A tryptophan sat at the very end of the target's chain, on a strand near a leucine and an arginine. It belonged to small ribosomal subunit protein uS8 from the Microgenomates group, and facing it was a minibinder of 64 residues. Every structure and every shift in binding here came from computation, and none was measured.

The target sequence: MMVNDHLSDLVTRVRNGYLAGKLVVEAPLTKTSKAVLEVLVSEGFLEKVEVQDGSLIITLKYKKKTPVVTGIRRVSKPGKRVYGGFRELPRVLGGLGINILSTPAGIISEKKARKLNVGGEIIAQVW

The starting binder: SNEEKVIFAIAYEFLKMAREGKPIPLKLMAEHAYYDDQHFAGKYTDEEAEKLLEKLLEEVRKLQ

Co-folded model of the target and the binder:
Amino acid sequence: MMVNDHLSDLVTRVRNGYLAGKLVVEAPLTKTSKAVLEVLVSEGFLEKVEVQDGSLIITLKYKKKTPVVTGIRRVSKPGKRVYGGFRELPRVLGGLGINILSTPAGIISEKKARKLNVGGEIIAQVW
Amino acid sequence: SNEEKVIFAIAYEFLKMAREGKPIPLKLMAEHAYYDDQHFAGKYTDEEAEKLLEKLLEEVRKLQ
């Protein structure tokens, strides 16, 4: 198993969970996966995330039976890393979605990256 | 890039449906994600991905 691509696995599990109408999705616990999910919770895209027995238990968020997350995609990959300064971040749906970055300050939303004046690797986009 | 522009044009249509209280066509939403994932994995060139996504965009817009 490729340890450093757990984020692609996480993205797939969240997306498939929403497409199947699931309330709860499970994923392997990694520092990166947990940090991404915490950003998604703080930004209102997920209901909550908990750690249980070495797994992440992800409660998906719906409003009137409609998924709050309509899309999530990976951006940076091992063969083609994508970076951006906080002033140069691409717009996701004209600002309706967000970039998630890996920075020296940790894995954070583009909103927090601008507040801290840091750039980084653009690892995913959510909308 | 051109394929990314089409990816977000499709995403915008789904968001419009959601805001209007319309059911999002889950099969088309899954297809949208599939083409993007396969392109990310290197299975489609930029041109191939763009063509597939443009056909999908036309289908999504016909439902509007």

On the binder's first helix, F8 lay against the target's V92, L93 and W127, while A11 met L93 and W127, and L15 met L93. On the second helix, M29 rested on the target's L19 and A33 on its R15. The binder's D36 and D37 formed salt bridges to the target's R73 and R15, respectively. The binder's F40 lay along the target's R74, V75, S76 and K77, with a backbone hydrogen bond to K77. Each candidate was built on the best design so far, which I'll call the reference, and compared with it.

The first candidate modeled was A33->Y + D37->W + F40->Q, and it was predicted to impair binding severely. No reliable bound arrangement emerged, so any reason is an inference. Tryptophan could not replace the negative charge facing the target's R15, and glutamine lacked the ring that had covered its R74 to K77 stretch.

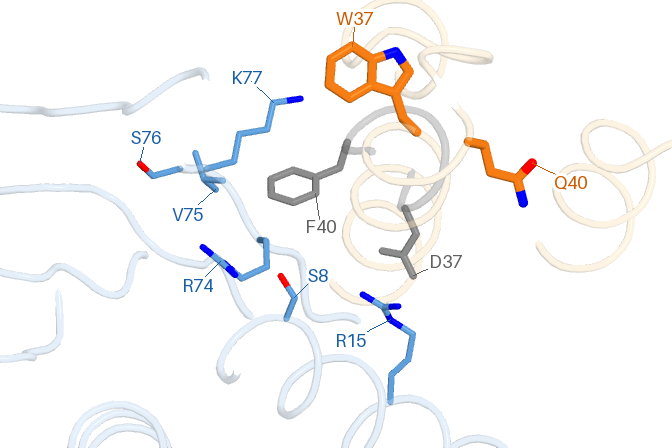
F40->Q and D37->W are overlaid on the reference pose near the target's R15 and R74 to K77, with old side chains gray, new ones orange and target residues blue. Throughout, dashed lines are the polar contacts of just the one model drawn; the text counts only contacts that most of the models share.

Next came I24->Q + M29->T + D37->Y. The predicted call was much weaker binding, with the binder's placement uncertain. Its I24 had only grazed the target's T66, so the likelier costs were the shorter side chain opposite the target's L19 and the missing acid opposite R15.

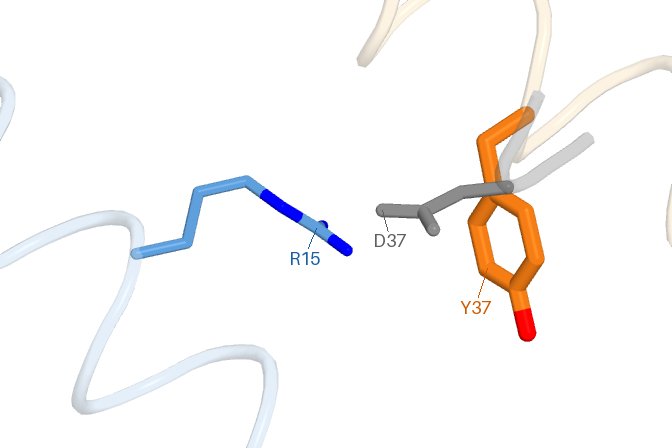
D37->Y is overlaid on the reference pose beside the target's R15.

If tested, F8->V + D36->W + F40->M was expected to come out far behind the reference. It had no dependable docking position. It removed an aromatic ring from each helix along with the acid paired to the target's R73, and any of those losses could have mattered.

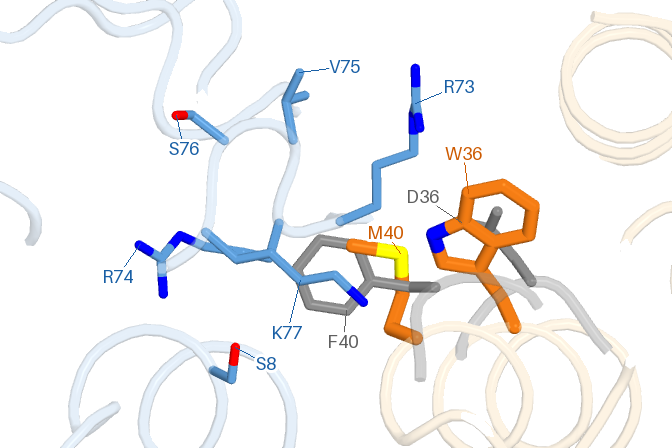
F40->M and D36->W appear with the target's S8 and R73 to K77.

Let's talk about L15->Y + D37->F + F40->D. In the prediction it hurt binding badly and left the complex unresolved. The acid beside the target's R15 became a ring, while the ring beside its V75 became an acid, plausibly mismatching both surfaces. Tyrosine also added bulk where leucine had met the target's L93.

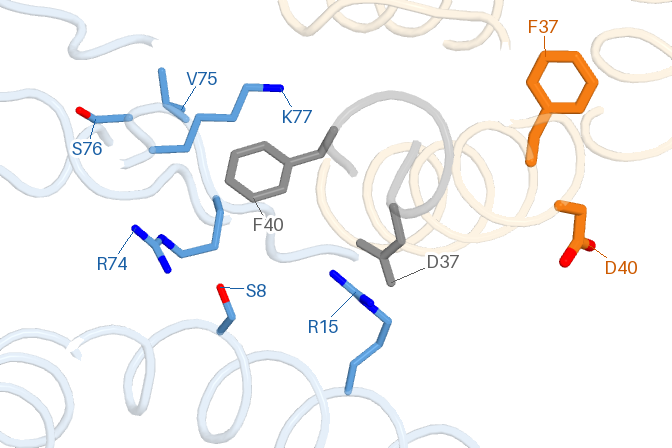
F40->D and D37->F are placed on the reference pose near the target's R15 and R74 to K77.

The computed consequence of I7->F + F8->Y + D37->E was greatly weakened binding. These looked like modest changes: a larger hydrophobic group near the target's R73, a hydroxyl on the ring facing its W127, and a longer acid opposite its R15. With no trustworthy structure, the contacts could not explain the drop.

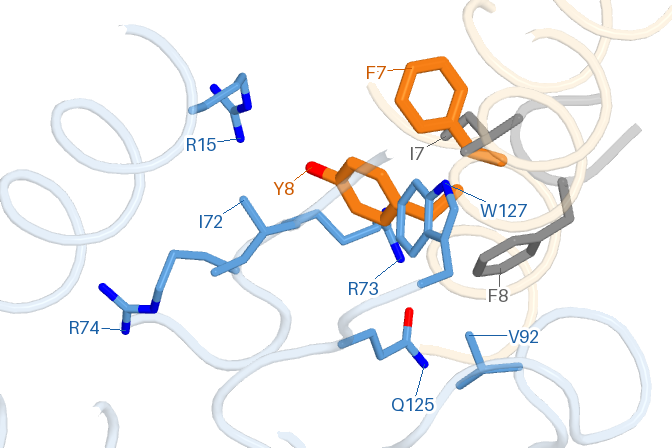
F8->Y and I7->F are superimposed on the reference pose among the target's R73, V92, Q125 and W127.

With A11->R + D36->F + H39->Y on the binder, predicted binding went sharply down, and no clear placement was found. The small alanine had sat against the target's L93 and W127, probably a poor home for a long, charged arginine. Phenylalanine also removed the charge that had paired with the target's R73.

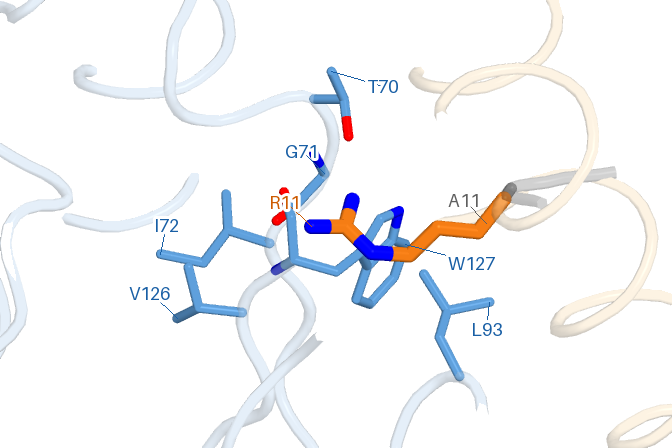
A11->R is overlaid on the reference pose near the target's T70, I72, L93 and W127.

The next case modeled was S1->D + Y34->K + F40->E, and it appeared to impair binding greatly, leaving the bound geometry in doubt. Neither S1 nor Y34 of the binder had made steady contact with the target. That pointed toward the lost F40 ring, although the other changes might have affected the binder's own fold.

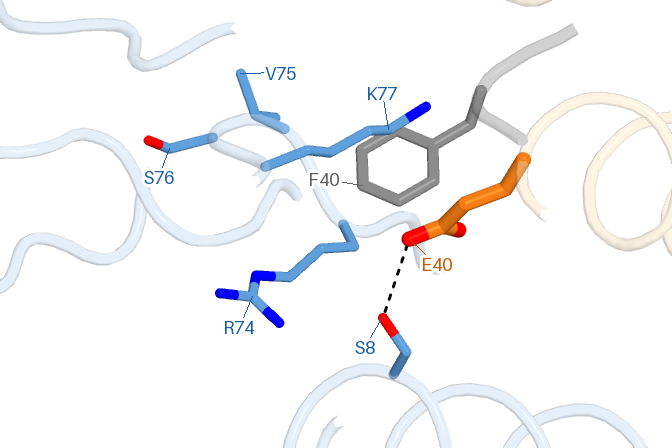
F40->E appears with the target's S8 and R74 to K77.

For A18->Y + D36->W + F40->H, the predicted call was a large loss of binding, again without a reliable complex. The binder gave up its acid opposite the target's R73 and offered a smaller, more polar ring at position 40. Its A18 had only brushed the target's T66.

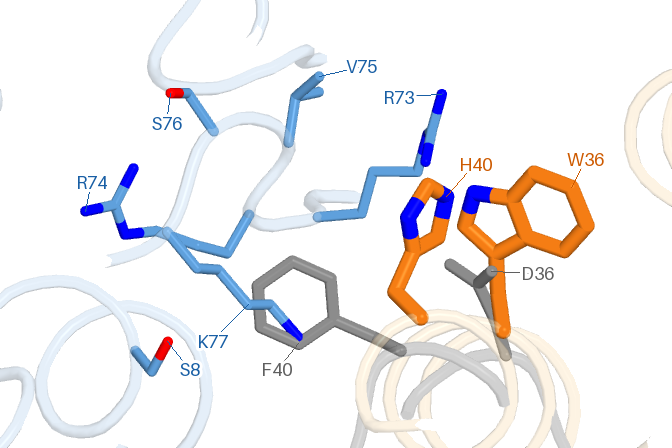
F40->H and D36->W are shown beside the target's S8 and R73 to K77.

Put to a test, A30->M + A33->L + D36->S was expected to finish far behind the reference. Both alanines, near the target's L19 and R15, grew larger, and serine could not form a salt bridge to its R73. Crowding and lost charge pairing were both possible, but the placement was too uncertain to tell.

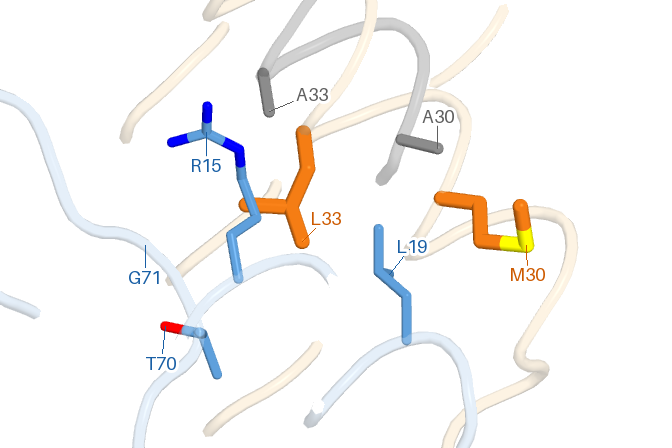
A33->L and A30->M appear with the target's R15, L19, T70 and G71.

Let's turn to I7->F + F8->Y + R19->K. It helped predicted binding and became the reference. Where the binder's I7 had hardly reached the target's R73, F7 lay against both R73 and W127. Its neighbor Y8 kept the target's L93 but traded V92 and W127 for hydrogen bonds to R73 and Q125. The binder's K19 lost arginine's faint touch on the target's L96.

The added packing of F7 was a plausible source of the gain, though it was not isolated. The same pair of aromatic changes had fared badly alongside D37->E, which suggested that the longer acid had been costly there, unless R19->K mattered more than its contacts implied.

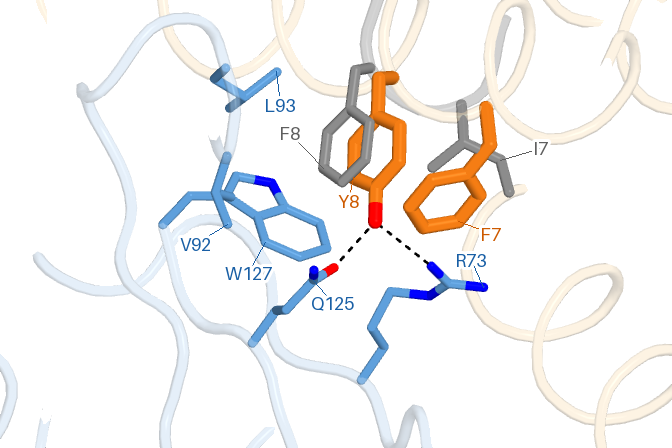
F8->Y and I7->F are shown among the target's R73, V92, L93, Q125 and W127.

The predicted consequence of A18->T + D36->E + D37->L was much weaker binding, with no convincing bound structure. Leucine could not pair with the target's R15, and glutamate carried a longer reach toward its R73. Threonine added a branch near the target's T66 and T70, but disturbing both acids seemed the likelier cause.

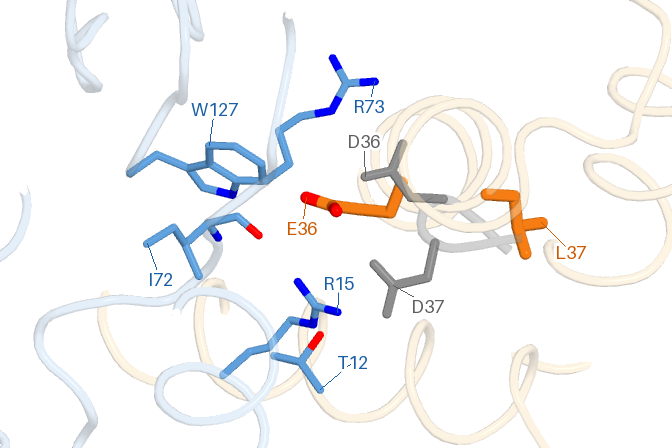
D36->E and D37->L are laid onto the reference pose near the target's T12, R15 and R73.

With Y8->F + L15->V + F40->A on the binder, computed binding was about flat, and the reference stayed. F8 gave up the tyrosine's hydrogen bonds and nestled against the target's R73, L93 and W127. V15 met the target's L93 and W127 as well as L96, which leucine had touched, and the binder's Y12 also reached L96. Meanwhile A40 only skimmed the target's K77. Gains on the first helix may have offset a loss on the second, and the F40 ring was evidently not indispensable.

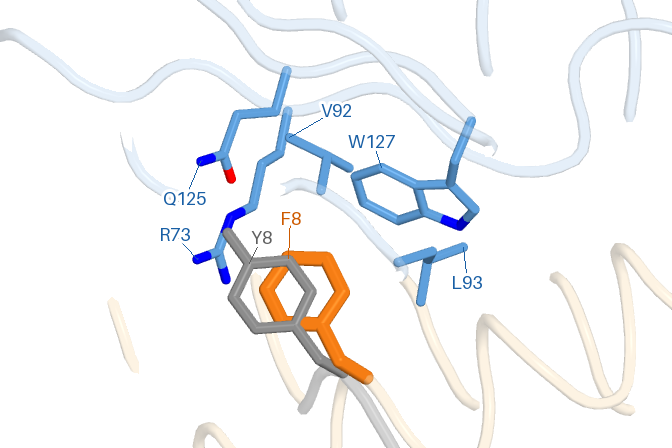
Y8->F appears with the target's R73, V92, L93, Q125 and W127.

Modeled next was Y8->F + L15->V + I24->L, and it appeared to enhance binding greatly, so all three changes were carried into a new reference. F8 again exchanged hydrogen bonds for packing across the target's R73, L93 and W127. Position 15 shifted from the target's L96 to L93, and the binder's L24 settled onto the target's P67, which isoleucine had only brushed.

This candidate differed from the previous one only in keeping F40 and carrying L24. One or both therefore accounted for the gap between them, presumably by covering more of the target's loops.

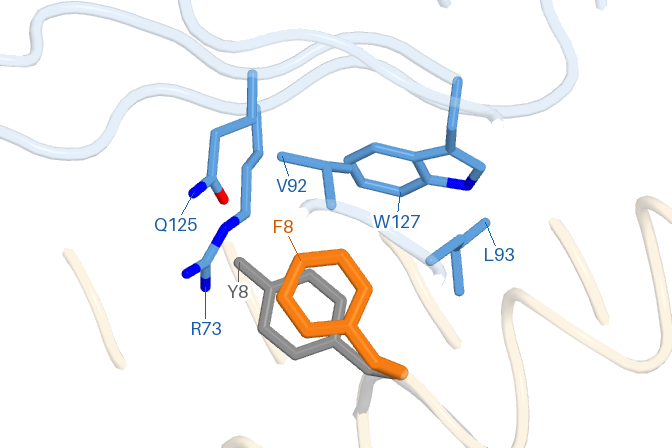
Y8->F is shown against the target's R73, V92, L93, Q125 and W127.

Then came F8->P + A11->S + F40->L, and the predicted call was greatly reduced binding. Proline, which tends to disrupt helices, kept only a faint touch on the target's L93. S11 retained alanine's contacts and added a hydrogen bond to the target's W127. L40 held the backbone hydrogen bond to the target's K77 but lost the packing around it. The target's R73 also lost a salt bridge from the binder's E4 and packing from D36, so the damage seemed to span both helices.

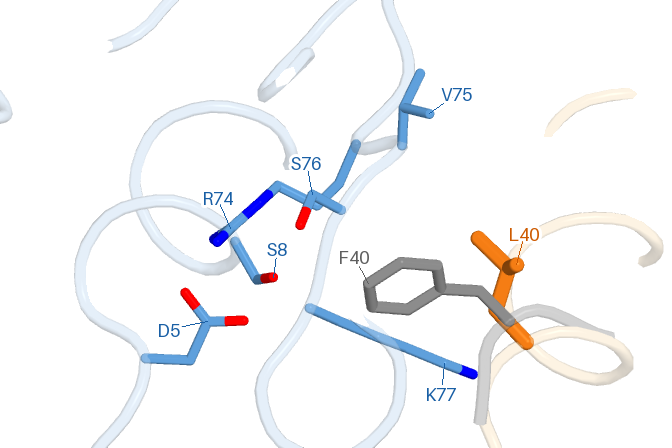
F40->L appears with the target's D5, S8 and R74 to K77.

If tested, F8->L + A30->L + D37->E was expected to trail the reference by a wide margin, and its position on the target was unclear. Leucine probably could not match the flat ring spanning the target's R73, L93 and W127. Extra bulk near its L19 or the longer acid opposite its R15 may also have contributed.

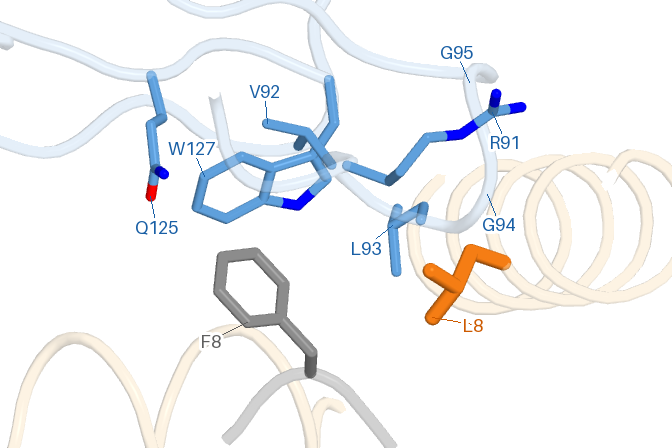
F8->L is overlaid on the reference pose near the target's V92, L93, Q125 and W127.

Let's consider A33->F + D37->E + F40->D. It hurt predicted binding. F33 kept alanine's contact with the target's R15 and reached G71 and W127, while E37 preserved the salt bridge to R15, so both could be accommodated. D40 replaced the ring's packing and the backbone hydrogen bond with a salt bridge to the target's K77. The binder's L24 gained the target's T66, but its D36 stopped packing against R73. The new contacts apparently did not repay the lost ones.

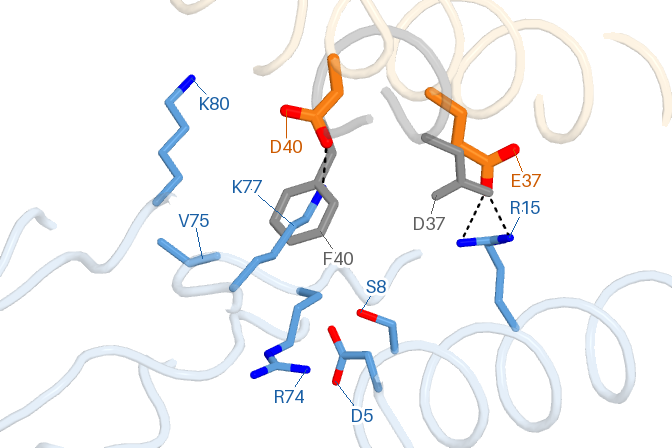
F40->D and D37->E are shown with the target's R15, R74, V75, K77 and K80.

The computed consequence of E3->Y + A33->F + F40->E was weakened binding. Binder position 3 made no steady contact before or after. F33 spread from the target's R15 onto G71, I72 and W127, and E40 kept only a salt bridge to K77 in place of the ring's contacts. The binder's D36 lost both its packing and its salt bridge with the target's R73. Both F33 candidates thus loosened D36, although both also carried an acid at position 40, leaving the cause open.

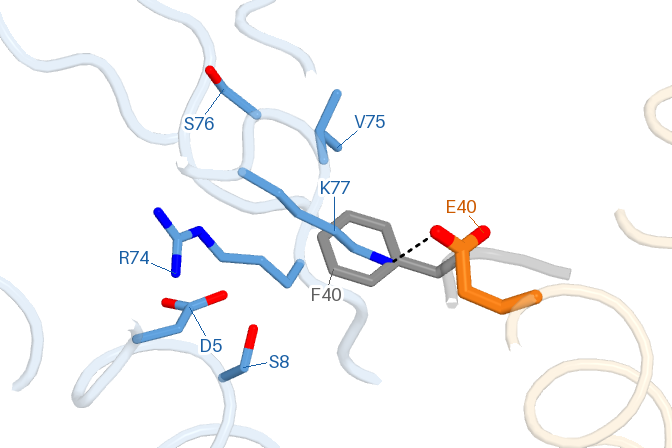
F40->E is shown beside the target's D5, S8 and R74 to K77.

With E4->Q + A11->Y + H39->Q on the binder, predicted binding fell steeply, and no dependable complex emerged. Glutamine at position 4 removed a charge partner of the target's R73, and tyrosine was probably too large for alanine's place against its L93 and W127. The binder's H39 had only grazed the target's K77.

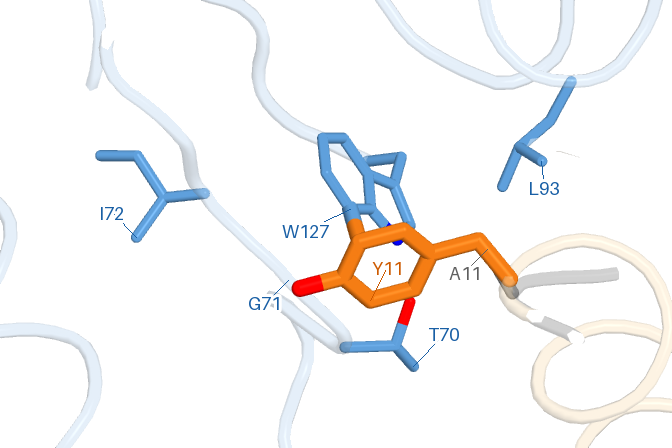
A11->Y appears among the target's T70, G71, I72, L93 and W127.

Another case modeled was E4->Y + M29->V + G42->A, and it appeared to impair binding severely, with the placement uncertain. An acid facing the target's R73 was again removed, and valine likely lacked methionine's reach to its L19 and T70. Replacing glycine might also have strained the binder's loop near the target's K77.

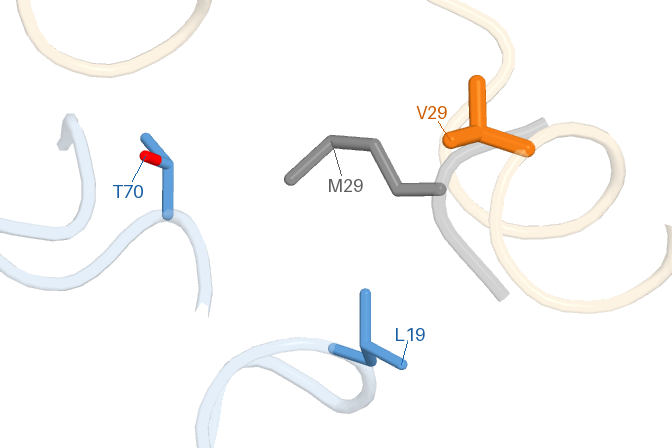
M29->V is laid onto the reference pose beside the target's L19 and T70.

The best design overall was the candidate made by Y8->F + L15->V + I24->L, predicted to bind far better than the start. Because position 8 had returned to phenylalanine, its net changes were I7->F + L15->V + R19->K + I24->L, and its interface was modeled with confidence.

Its sequence: SNEEKVFFAIAYEFVKMAKEGKPLPLKLMAEHAYYDDQHFAGKYTDEEAEKLLEKLLEEVRKLQ

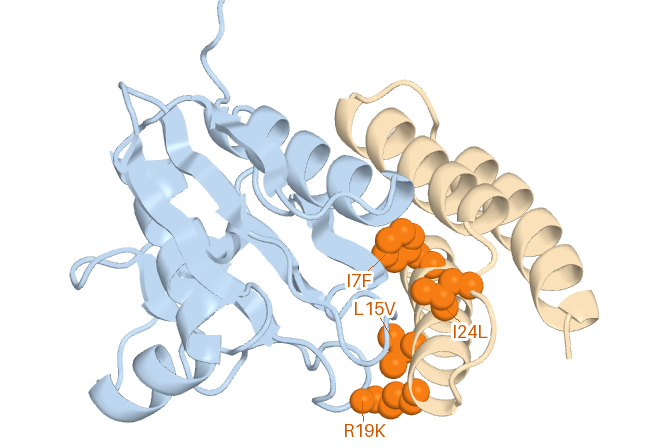
The whole complex shows the target in pale blue and the binder in pale orange, with the side chains changed from the start as orange spheres.

So what did this target want? On the binder's first helix, the predictions favored aromatic rings at positions 7 and 8, against the target's R73 and W127, and a small alanine at 11. The binder's V15 and Y12 covered the target's L93 and L96. Further along, the favored design placed L24 on the target's P67, a long M29 on its L19 and T70, A33 on its R15, and F40 along its R74 to K77 stretch. Acids completed the interface, with the binder's E4 and D36 paired to the target's R73, and D37 to its R15.

The predictions went against candidates that replaced any of those acids, even by lengthening them, or that enlarged position 11 or 33, shortened 29, removed the ring at 8, or put a polar side chain at 40. Because the changes always came in groups, each of these preferences remained an inference. Taken together, the predictions favored close hydrophobic packing around the target's tryptophan and along its loops, with an acid within reach of both R15 and R73.